An antibody fragment that must hold a helical protein faces a mixed surface: greasy side chains pack between helices, while charged and polar groups ring them. A good binder has to cover the greasy part with matching bulk and still give each nearby charge and hydrogen-bonding group a suitable partner. The target here is an AraC family transcriptional regulator from Lactobacillus, a member of a family that typically binds DNA through helix-turn-helix motifs. The binder is a nanobody, a single antibody domain that makes contact mainly through three loops, CDR1, CDR2 and CDR3.

Target sequence: MIEKTIYDNHQKILVDLLTEISSHYQTISLDQLANRYGYTKQYLSSLIKKISGQTFIELRTRKRMEQAKYLLASSDYSIAEICNLVGIRNLNSFYTKFKKQYHMMPNDYRKKSYLSDHFL
Starting nanobody, the first template: EVQLVESGGGLVQPGGSLRLSCTASGMTSGIEFMGWYRQAPGNQRELAATILLPDLTFYADSVKGRFTISRDKNTVYLQMNSLKPEDTAVYYCHLFVPSRSGGGIDYWGQGTQVTVSS

Structure prediction before any mutation:
Amino acid sequence: MIEKTIYDNHQKILVDLLTEISSHYQTISLDQLANRYGYTKQYLSSLIKKISGQTFIELRTRKRMEQAKYLLASSDYSIAEICNLVGIRNLNSFYTKFKKQYHMMPNDYRKKSYLSDHFL
Amino acid sequence: EVQLVESGGGLVQPGGSLRLSCTASGMTSGIEFMGWYRQAPGNQRELAATILLPDLTFYADSVKGRFTISRDKNTVYLQMNSLKPEDTAVYYCHLFVPSRSGGGIDYWGQGTQVTVSS
């Protein structure tokens, strides 16, 4: 919880911005955030890199892959459907990013999740 | 003035665990970002973990799944499990206070040595 002592506008804006990135990873762009919160794109880009160690694009991709992993384990959506649901338009890019983050292909992950849940 | 006091480093065998803590004092208000960096001999200091919000944490790929960052008010913790020789480094507590006009101020602890050796 963020206590309201004398919470200046800049601090509230940063909390709101970080919360929005965490919540709207599917569609949010750096341009939209900069415009909405009154920052330059350059400032936001550097701030995000500074505080998280990742670029905005890397952060968003990581969140999209986390949701994809969840959907692989919890649903019967096709890989193409999952790719679209998490906000990635290019299926080949999705496979590349998923393998980079989790070191296996999406269907292999799904098989492992199913076997682990049903045969333990 | 802002001061960061780390503790919890030491010598441990591979597979072991350590818990680092860092307490910040001298801060006046506002949101600030705390985290842990590390520097192995001959390397540049690198981000190991950062906590931006209670539910928004980030880890270097090399430590993900093994390290857990948490925070209680002015104290940040790094639980390090399944330690490997490559985790050997000086670990620095980091506090960043962003400014309204861009940039901000970095504060660093003195560092605590973690050595993982068989």
């Amino acid at each position: 919880m963020i206590e309201k002592t004398i919470y200046d506008n800049h601090q509230k804006i940063l909390v709101d911005l970080l919360t929005e990135i965490s919540s709207h990873y599917q569609t949010i762009s750096l341009d939209q955030l900069a415009n909405r919160y009154g920052y330059t794109k350059q400032y936001l880009s550097s701030l995000i890199k500074k505080i998280s160690g990742q670029t905005f694009i890397e952060l968003r991709t990581r969140k999209r892959m986390e949701q994809a992993k969840y959907l692989l384990a919890s649903s019967d959506y096709s890989i193409a459907e999952i790719c679209n649901l998490v906000g990635i338009r290019n299926l080949n890019s999705f496979y590349t990013k998923f393998k980079k983050q989790y070191h296996m292909m999406p269907n292999d992950y799904r098989k492992k999740s199913y076997l682990s849940d049903h045969f333990l | 003035e802002v001061q960061l006091v780390e503790s919890g480093g030491g010598l441990v065998q591979p597979g072991g665990s350590l818990r680092l803590s860092c307490t910040a004092s001298g801060m006046t208000s506002g949101i600030e970002f705390m985290g842990w960096y590390r520097q192995a001999p001959g390397n540049q200091r690198e981000l190991a973990a950062t906590i931006l919000l209670p539910d928004l944490t980030f880890y270097a790929d090399s430590v993900k799944g093994r390290f857990t960052i948490s925070r209680d008010k002015n104290t940040v913790y790094l639980q390090m499990n399944s330690l490997k020789p490559e985790d050997t480094a000086v670990y620095y507590c980091h506090l960043f206070v962003p400014s309204r006009s861009g940039g901000g101020i970095d504060y660093w602890g003195q560092g605590t040595q973690v050595t993982v050796s068989s």

Both chains are numbered sequentially from their first residue. On the target, L14, V15, L18, L47 and I51 supply much of the greasy surface. K50 and R62 add positive charge, D8 adds negative charge, and Y7, H10, Q11 and Y43 offer rings and polar groups. In the starting model, binder residues F33, L52 and F96 cover the greasy part, while D61 and D106 pair with R62 and K50. Structures and binding changes alike are computed predictions, and no measurement has confirmed them. Each mutant is compared with the current template and replaces it only if predicted to be better.

Mutant 1: D106Y

D106 lies in CDR3, where its negative charge forms a salt bridge with target K50. The change puts a large, neutral aromatic ring there. The mutant is predicted to bind far worse, and the template stays. The model no longer settles the binder convincingly on the site, so there are no new contacts to read. A likely reason is that tyrosine cannot replace the charge that answers K50.

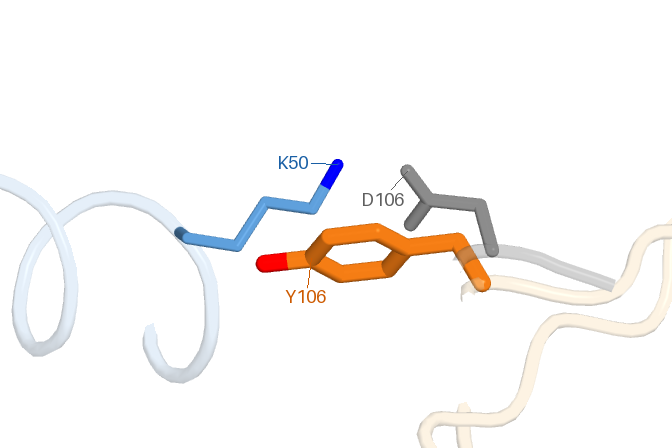
Close-up of D106Y laid onto the template's pose, with the old side chain in gray, the new one in orange and target residue K50 in blue. Each close-up shows one of several predicted models, with close polar atoms joined by dashes; the text goes by what most predictions agree on, which may be fewer bonds.

Mutant 2: F33V/F96M/G102P

F33, in CDR1, packs against target L18 and I51. F96, in CDR3, covers K50 and I51, and G102, farther along the same loop, only grazes Y43. The changes trim one aromatic ring to valine, swap another for flexible methionine, and put rigid proline in place of glycine. The predicted effect is strongly negative, the binder's placement becomes unreliable, and the template is kept. Losing two aromatic rings from a greasy contact may contribute, but the three changes cannot be separated.

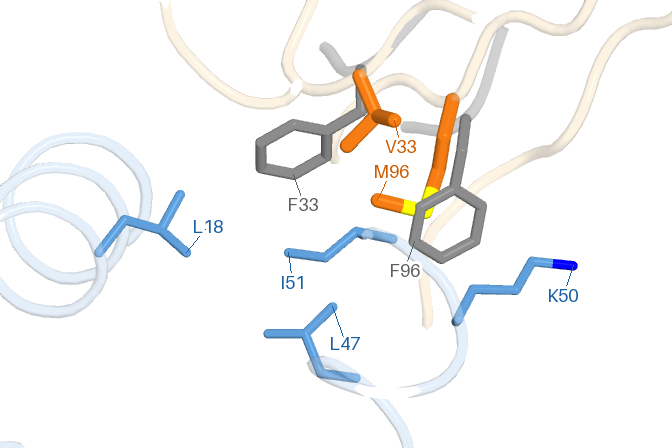
Close-up of F96M and F33V laid onto the template's pose, with target residues L18, L47, K50 and I51.

Mutant 3: P98L

P98 sits in CDR3 and makes only light contact with target L14, Y43 and L47. Leucine is also greasy, but it lacks the ring that stiffens proline's backbone. This mutant is expected to be a much weaker binder, with no dependable placement on the target, so the template stands. The loop may need proline's rigidity more than it needs another greasy side chain.

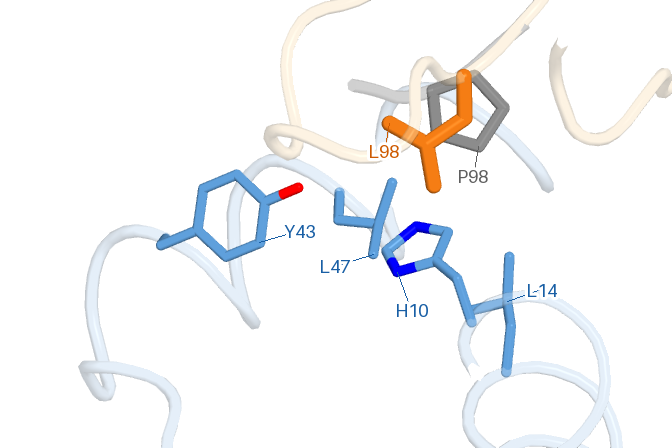
Close-up of P98L, with target residues H10, L14, Y43 and L47.

Mutant 4: S99D

S99, the next residue in CDR3, makes a hydrogen bond to target Y43 through its backbone. Aspartate adds a negative charge to the side chain. Predicted binding is essentially unchanged, and the template stays. D99 keeps the same backbone hydrogen bond, which probably explains the tolerance: the contact does not depend on the side chain that was replaced.

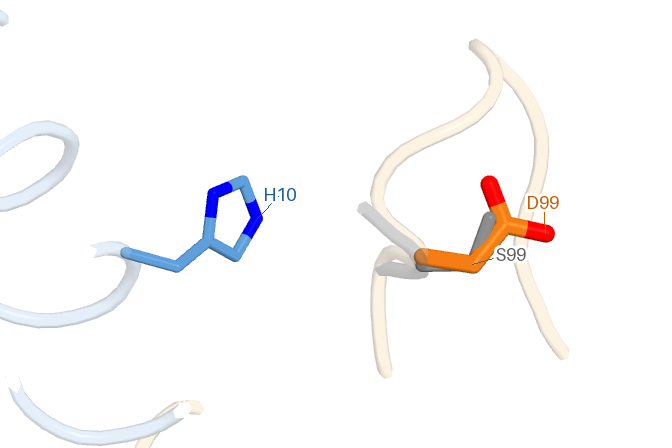
Close-up of S99D, with target residue H10.

Mutant 5: F58L/P98F/G103R

F58, in CDR2, packs on target S52 and L59. P98 lightly touches L14, Y43 and L47, while G103 has no lasting contact with the target. The changes remove a ring at 58, add one at 98, and introduce a long positive side chain at 103. Together they are predicted to destabilize the complex severely, and the modelled binder loses its secure position. The template is retained. Position 98 has already proved sensitive to leucine, but this combination does not show which change does the damage.

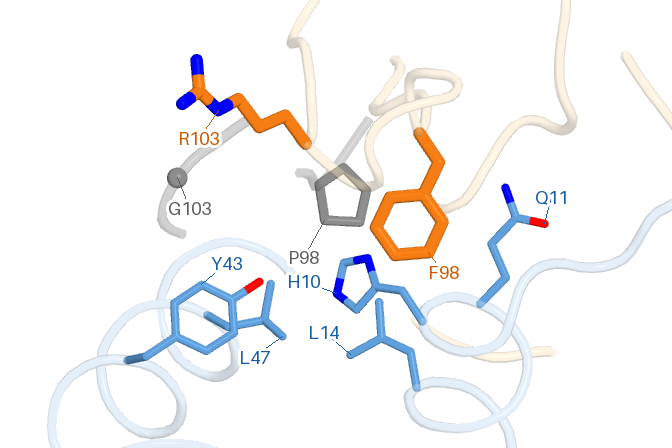
Close-up of P98F and G103R laid onto the template's pose, with target residues H10, Q11, L14, Y43 and L47.

Mutant 6: T50D

T50 belongs to CDR2. Its side chain hydrogen-bonds to the backbone of target I51 and packs on S52. Aspartate is similar in size but carries a negative charge. The mutant is predicted to bind far worse, without a trustworthy arrangement at the site, and the template is unchanged. Threonine is both polar and partly greasy; a full charge is probably costly in such a close contact.

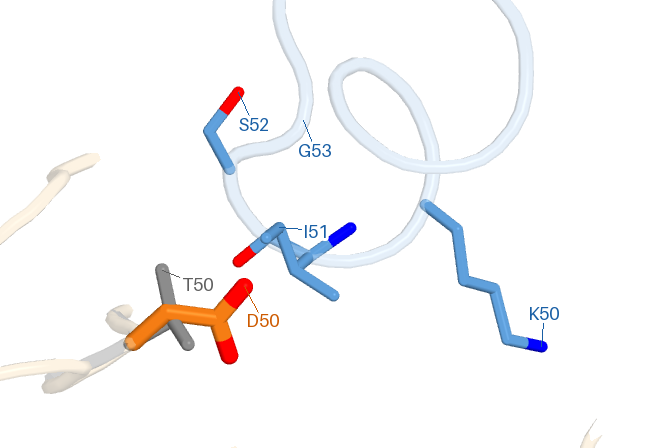
Close-up of T50D laid onto the template's pose, with target residues K50, I51, S52 and G53.

Mutant 7: S29F/G30S/L52I

S29 and G30, neighbors in CDR1, both skim target Q11. L52, in CDR2, packs on L18 and I51. The changes bring an aromatic ring to 29, a small hydroxyl to 30 and a branched greasy side chain to 52. The predicted effect is positive, so this mutant becomes the template. F29 now packs on Y7. S30 makes backbone hydrogen bonds to D8 and Q11, and its side chain bonds to D8 as well. I52 covers V15 and I51. Nearby, E32 gains contact with Q11 and V15, and F33 with Q11, while I31 loses Q11 and R100 loses H10. The new aromatic and polar contacts plausibly help, though the credit belongs to the set.

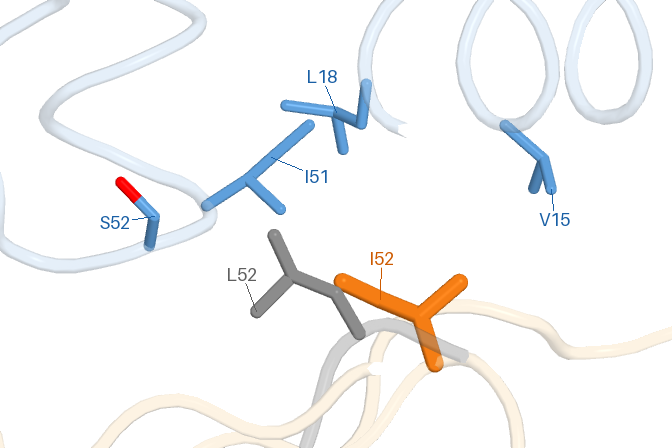
Close-up of L52I, with target residues V15, L18, I51 and S52.

Mutant 8: F96W

In the new template, F96 packs on target L47, K50 and I51. Tryptophan keeps the aromatic character but is considerably larger. Binding is predicted to be much worse, the model gives no reliable placement, and the template holds. Since the aromatic character is preserved, excess size is the likelier problem.

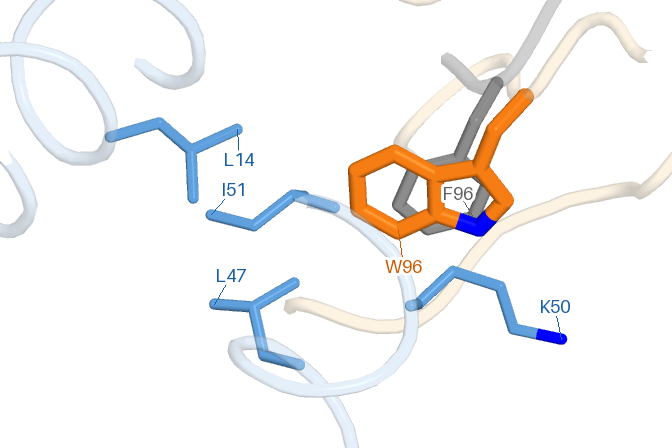
Close-up of F96W, with target residues L14, L47, K50 and I51.

Mutant 9: G102K

G102 still does little more than brush target Y43. Lysine gives this CDR3 position a long, positively charged side chain. The mutant is expected to be a stronger binder and is carried forward as the template. K102 itself touches Y43 as lightly as glycine did, while V97, elsewhere in the loop, now packs on Y7. That one added contact does not fully explain the improvement.

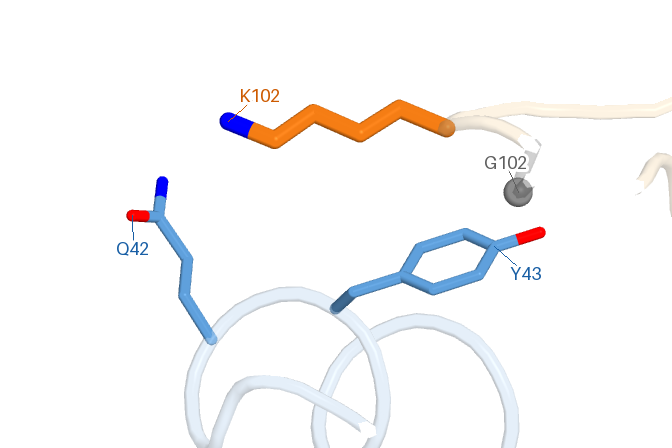
Close-up of G102K, with target residues Q42 and Y43.

Mutant 10: P98F

In this template P98 is better engaged, packing on target H10, Q11 and L14. Phenylalanine offers a larger, aromatic surface but gives up proline's rigid ring. The complex is predicted to be strongly destabilized, its arrangement is no longer dependable, and the template remains. Here the change stands alone. As with leucine, the loss of proline's stiffness is a plausible cause, and the added bulk may make matters worse.

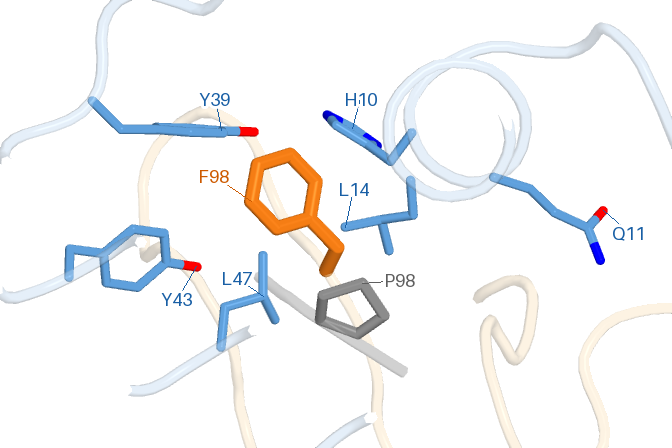
Close-up of P98F, with target residues H10, Q11, L14, Y39, Y43 and L47.

Mutant 11: L53I/D106Q

L53, in CDR2, packs on target V15, and D106 holds its salt bridge with K50. Isoleucine only moves the branch point of a greasy side chain, whereas glutamine stays polar but has no charge. The mutant is predicted to be a far weaker binder with an uncertain placement, and the template stays. Loss of the charge pair fits the earlier failure of tyrosine at 106, but a contribution from L53I cannot be excluded.

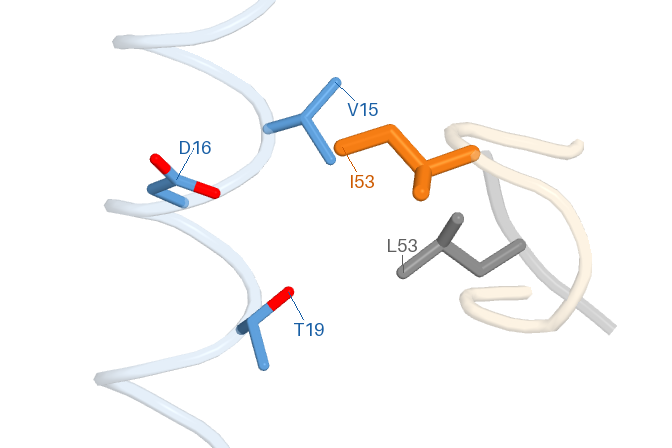
Close-up of L53I laid onto the template's pose, with target residues V15, D16 and T19.

Mutant 12: S30L

S30 makes backbone hydrogen bonds to target D8 and Q11, and its side chain bonds to D8. Leucine is larger and cannot form a side-chain hydrogen bond. The predicted effect is negative and large, no convincing interface is modelled, and the template is kept. A greasy side chain beside charged D8 is a poor chemical match.

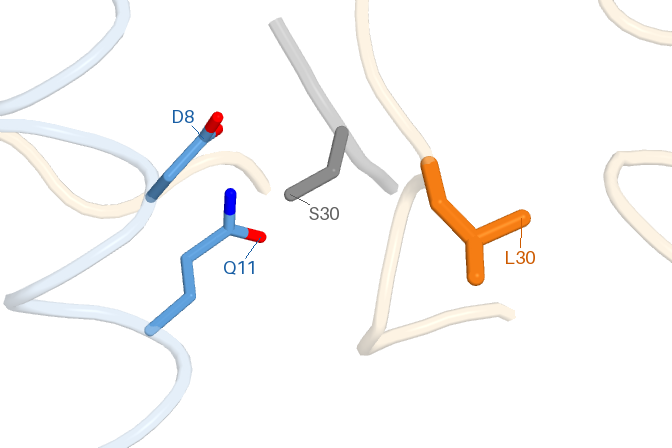
Close-up of S30L laid onto the template's pose, with target residues D8 and Q11.

Mutant 13: L56Y

L56, in CDR2, packs on target L18. Tyrosine adds a ring and a hydroxyl. The change is predicted to stabilize the complex, and the mutant becomes the template. Y56 leaves L18, packs on S52 and L59, and hydrogen-bonds through its side chain to Q54 and the backbone of S52. Around it, T50 packs on S52, T57 makes a backbone hydrogen bond to R62, and F58 trades L59 for G53. I52 and L53 both lose V15. Tyrosine probably suits this mixed patch because it can pack and hydrogen-bond at once.

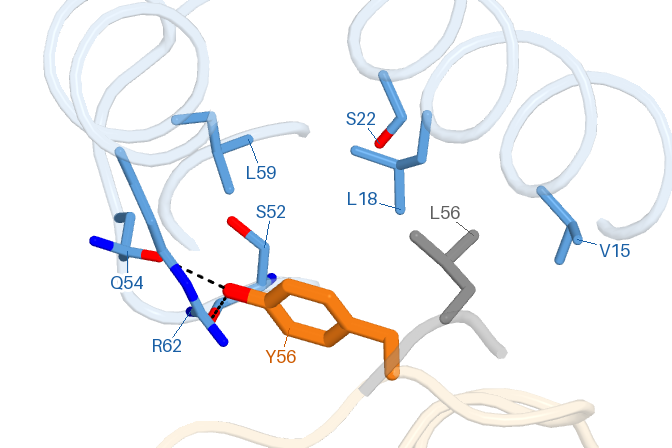
Close-up of L56Y, with target residues V15, L18, S22, S52, Q54, L59 and R62.

Mutant 14: F29D

F29 packs its ring on target Y7. Aspartate replaces that ring with a small, negatively charged group. The mutant is predicted to bind worse, and the template stands. D29 makes a backbone hydrogen bond to Q11, but S30 loses its backbone bonds to D8 and Q11, and R100 loses its bond to the backbone of Y37. Losing the aromatic contact with Y7 is a likely part of the cost.

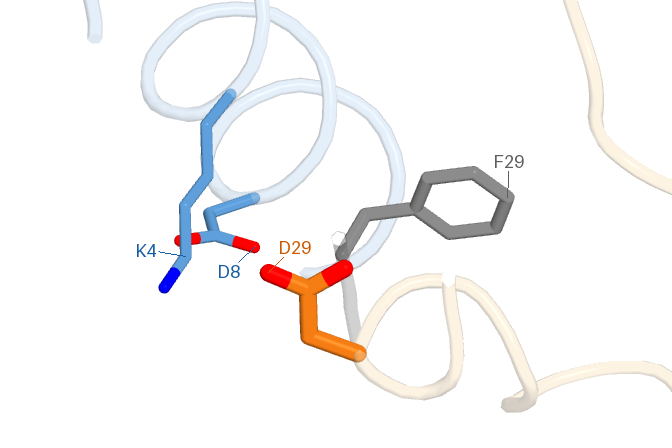
Close-up of F29D, with the old binder laid onto the new pose and target residues K4 and D8.

Mutant 15: S101T

S101, in CDR3, barely reaches target Y43. Threonine keeps the hydroxyl and adds a methyl group. Predicted binding hardly differs, so the template is unchanged. T101 makes the same faint contact, as might be expected of so modest a change at the edge.

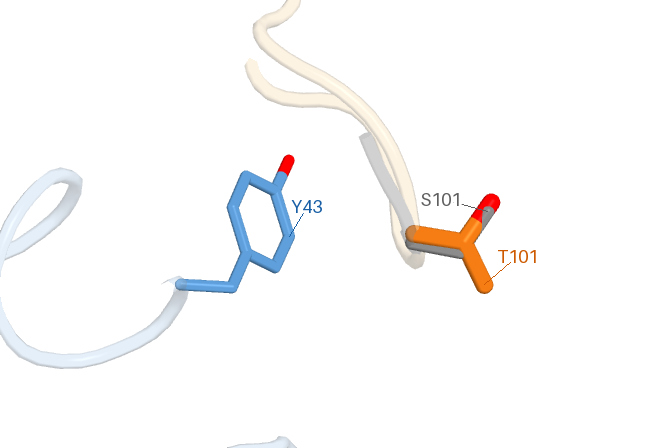
Close-up of S101T, with target residue Y43.

Mutant 16: D55R

D55, in CDR2, has no lasting contact with the target. Arginine reverses its charge and lengthens the side chain. The mutant is expected to be a weaker binder, and the template remains. R55 gains no contact of its own, but its neighbor Y56 shifts: it loses S52, including the hydrogen bond to that residue's backbone, and turns to L18 and T19. E32 also loses V15. The cost therefore seems to be indirect, through disturbance of Y56.

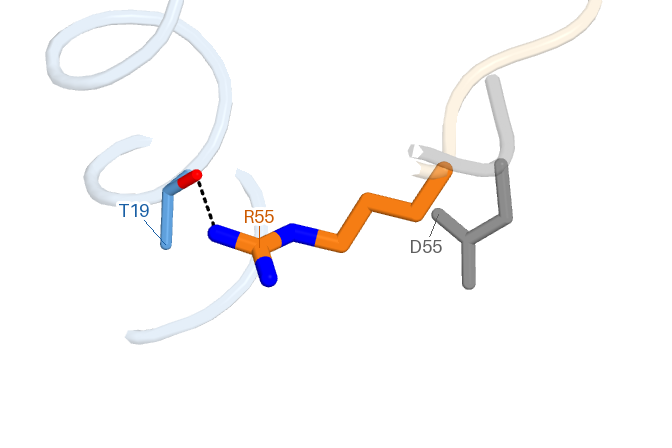
Close-up of D55R, with target residue T19.

Mutant 17: R100I

R100, in CDR3, packs on target H10, and its side chain hydrogen-bonds to Y39 and the backbone of Y37. Isoleucine is greasy and can make neither of those side-chain bonds. Even so, predicted binding is about level, and the template stays. I100 still packs on H10 and gains a backbone hydrogen bond to Y43, which may offset the loss.

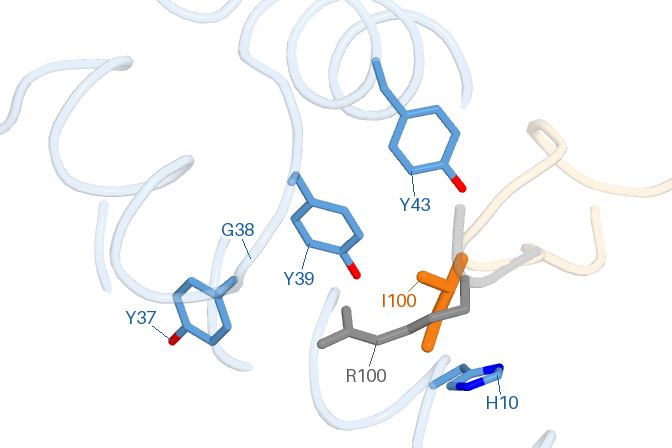
Close-up of R100I, with target residues H10, Y37, G38, Y39 and Y43.

Mutant 18: V97I/S101T

V97 packs on target Y7, and S101 only skims Y43. Both changes are small: each side chain gains one carbon. The pair is predicted to bind better and supplies the new template. I97 keeps its contact with Y7, T101 still touches Y43 faintly, and R100 newly packs on I13 and Y39. S101T alone made little difference in the same template, so V97I probably matters more, perhaps through its extra greasy surface. It has not been tried alone.

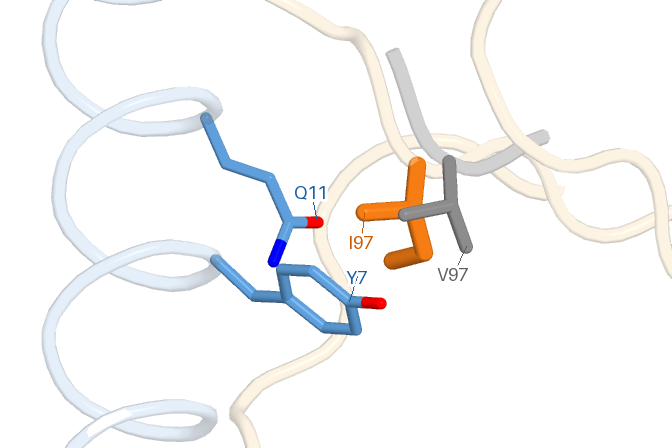
Close-up of V97I, with target residues Y7 and Q11.

Mutant 19: F29I

F29 again packs on target Y7. Isoleucine stays greasy but is not aromatic. The change is predicted to destabilize the complex, and the template is retained. I29 touches both K4 and Y7, yet R100 loses its packing on I13 and Y39. Together with the aspartate result, this suggests that an aromatic ring suits Y7 better than greasiness alone.

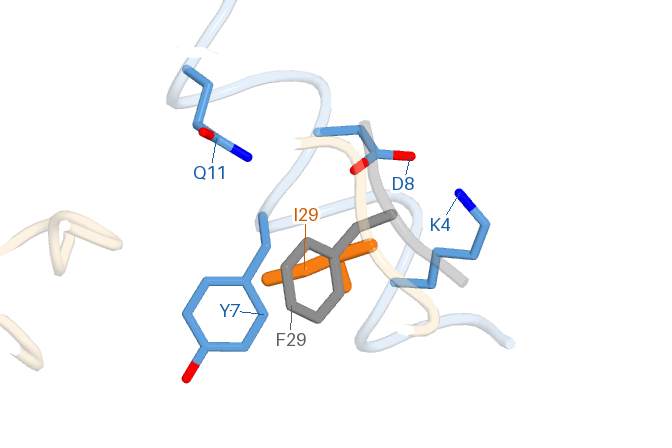
Close-up of F29I, with target residues K4, Y7, D8 and Q11.

The best design overall

The best design is the template set by V97I/S101T, which also carries S29F, G30S, L52I, G102K and L56Y. It is predicted to bind far better than the starting nanobody, and its modelled interface is a confident one.

Final sequence: EVQLVESGGGLVQPGGSLRLSCTASGMTFSIEFMGWYRQAPGNQRELAATIILPDYTFYADSVKGRFTISRDKNTVYLQMNSLKPEDTAVYYCHLFIPSRTKGGIDYWGQGTQVTVSS

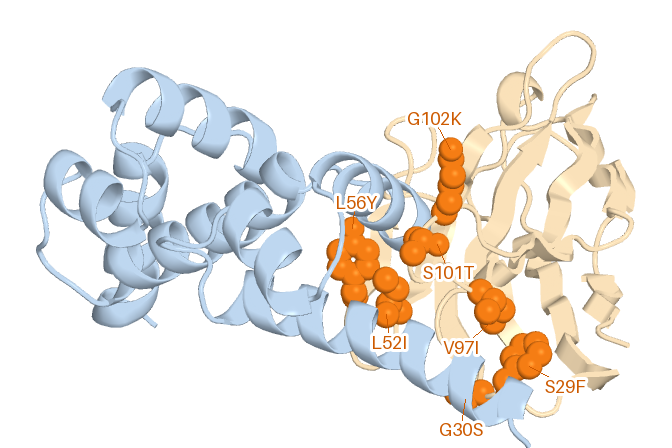
The whole final complex, with the target in pale blue, the binder in pale orange and the side chains that differ from the start as orange spheres.

What this target wants from a binder

The predictions favor a greasy, aromatic core edged with well-matched polar groups. At 96, phenylalanine covers target L47, K50 and I51, and larger tryptophan is disfavored. F33 covers the neighboring greasy surface, although it was changed only alongside other residues. Position 98 favors proline; leucine and phenylalanine each fail there alone.

Around that core, position 106 favors a negative charge facing K50. Position 30 suits a small polar residue near D8 and Q11, and position 50 suits threonine rather than a charged aspartate. An aromatic ring is preferred at 29, against Y7, and tyrosine at 56, where it can both pack and hydrogen-bond. Isoleucine at 52 and 97 belongs to successful combinations, so its separate value is less certain.

Positions 99 and 101 tolerate the modest changes tried, and 100 accepts either arginine or isoleucine. Lysine is favored over glycine at 102, for reasons the contacts leave unclear. The main things to avoid are losing the charge at 106, replacing P98, placing greasy bulk at 30, and putting arginine at 55, where it appears to disturb Y56 without touching the target itself.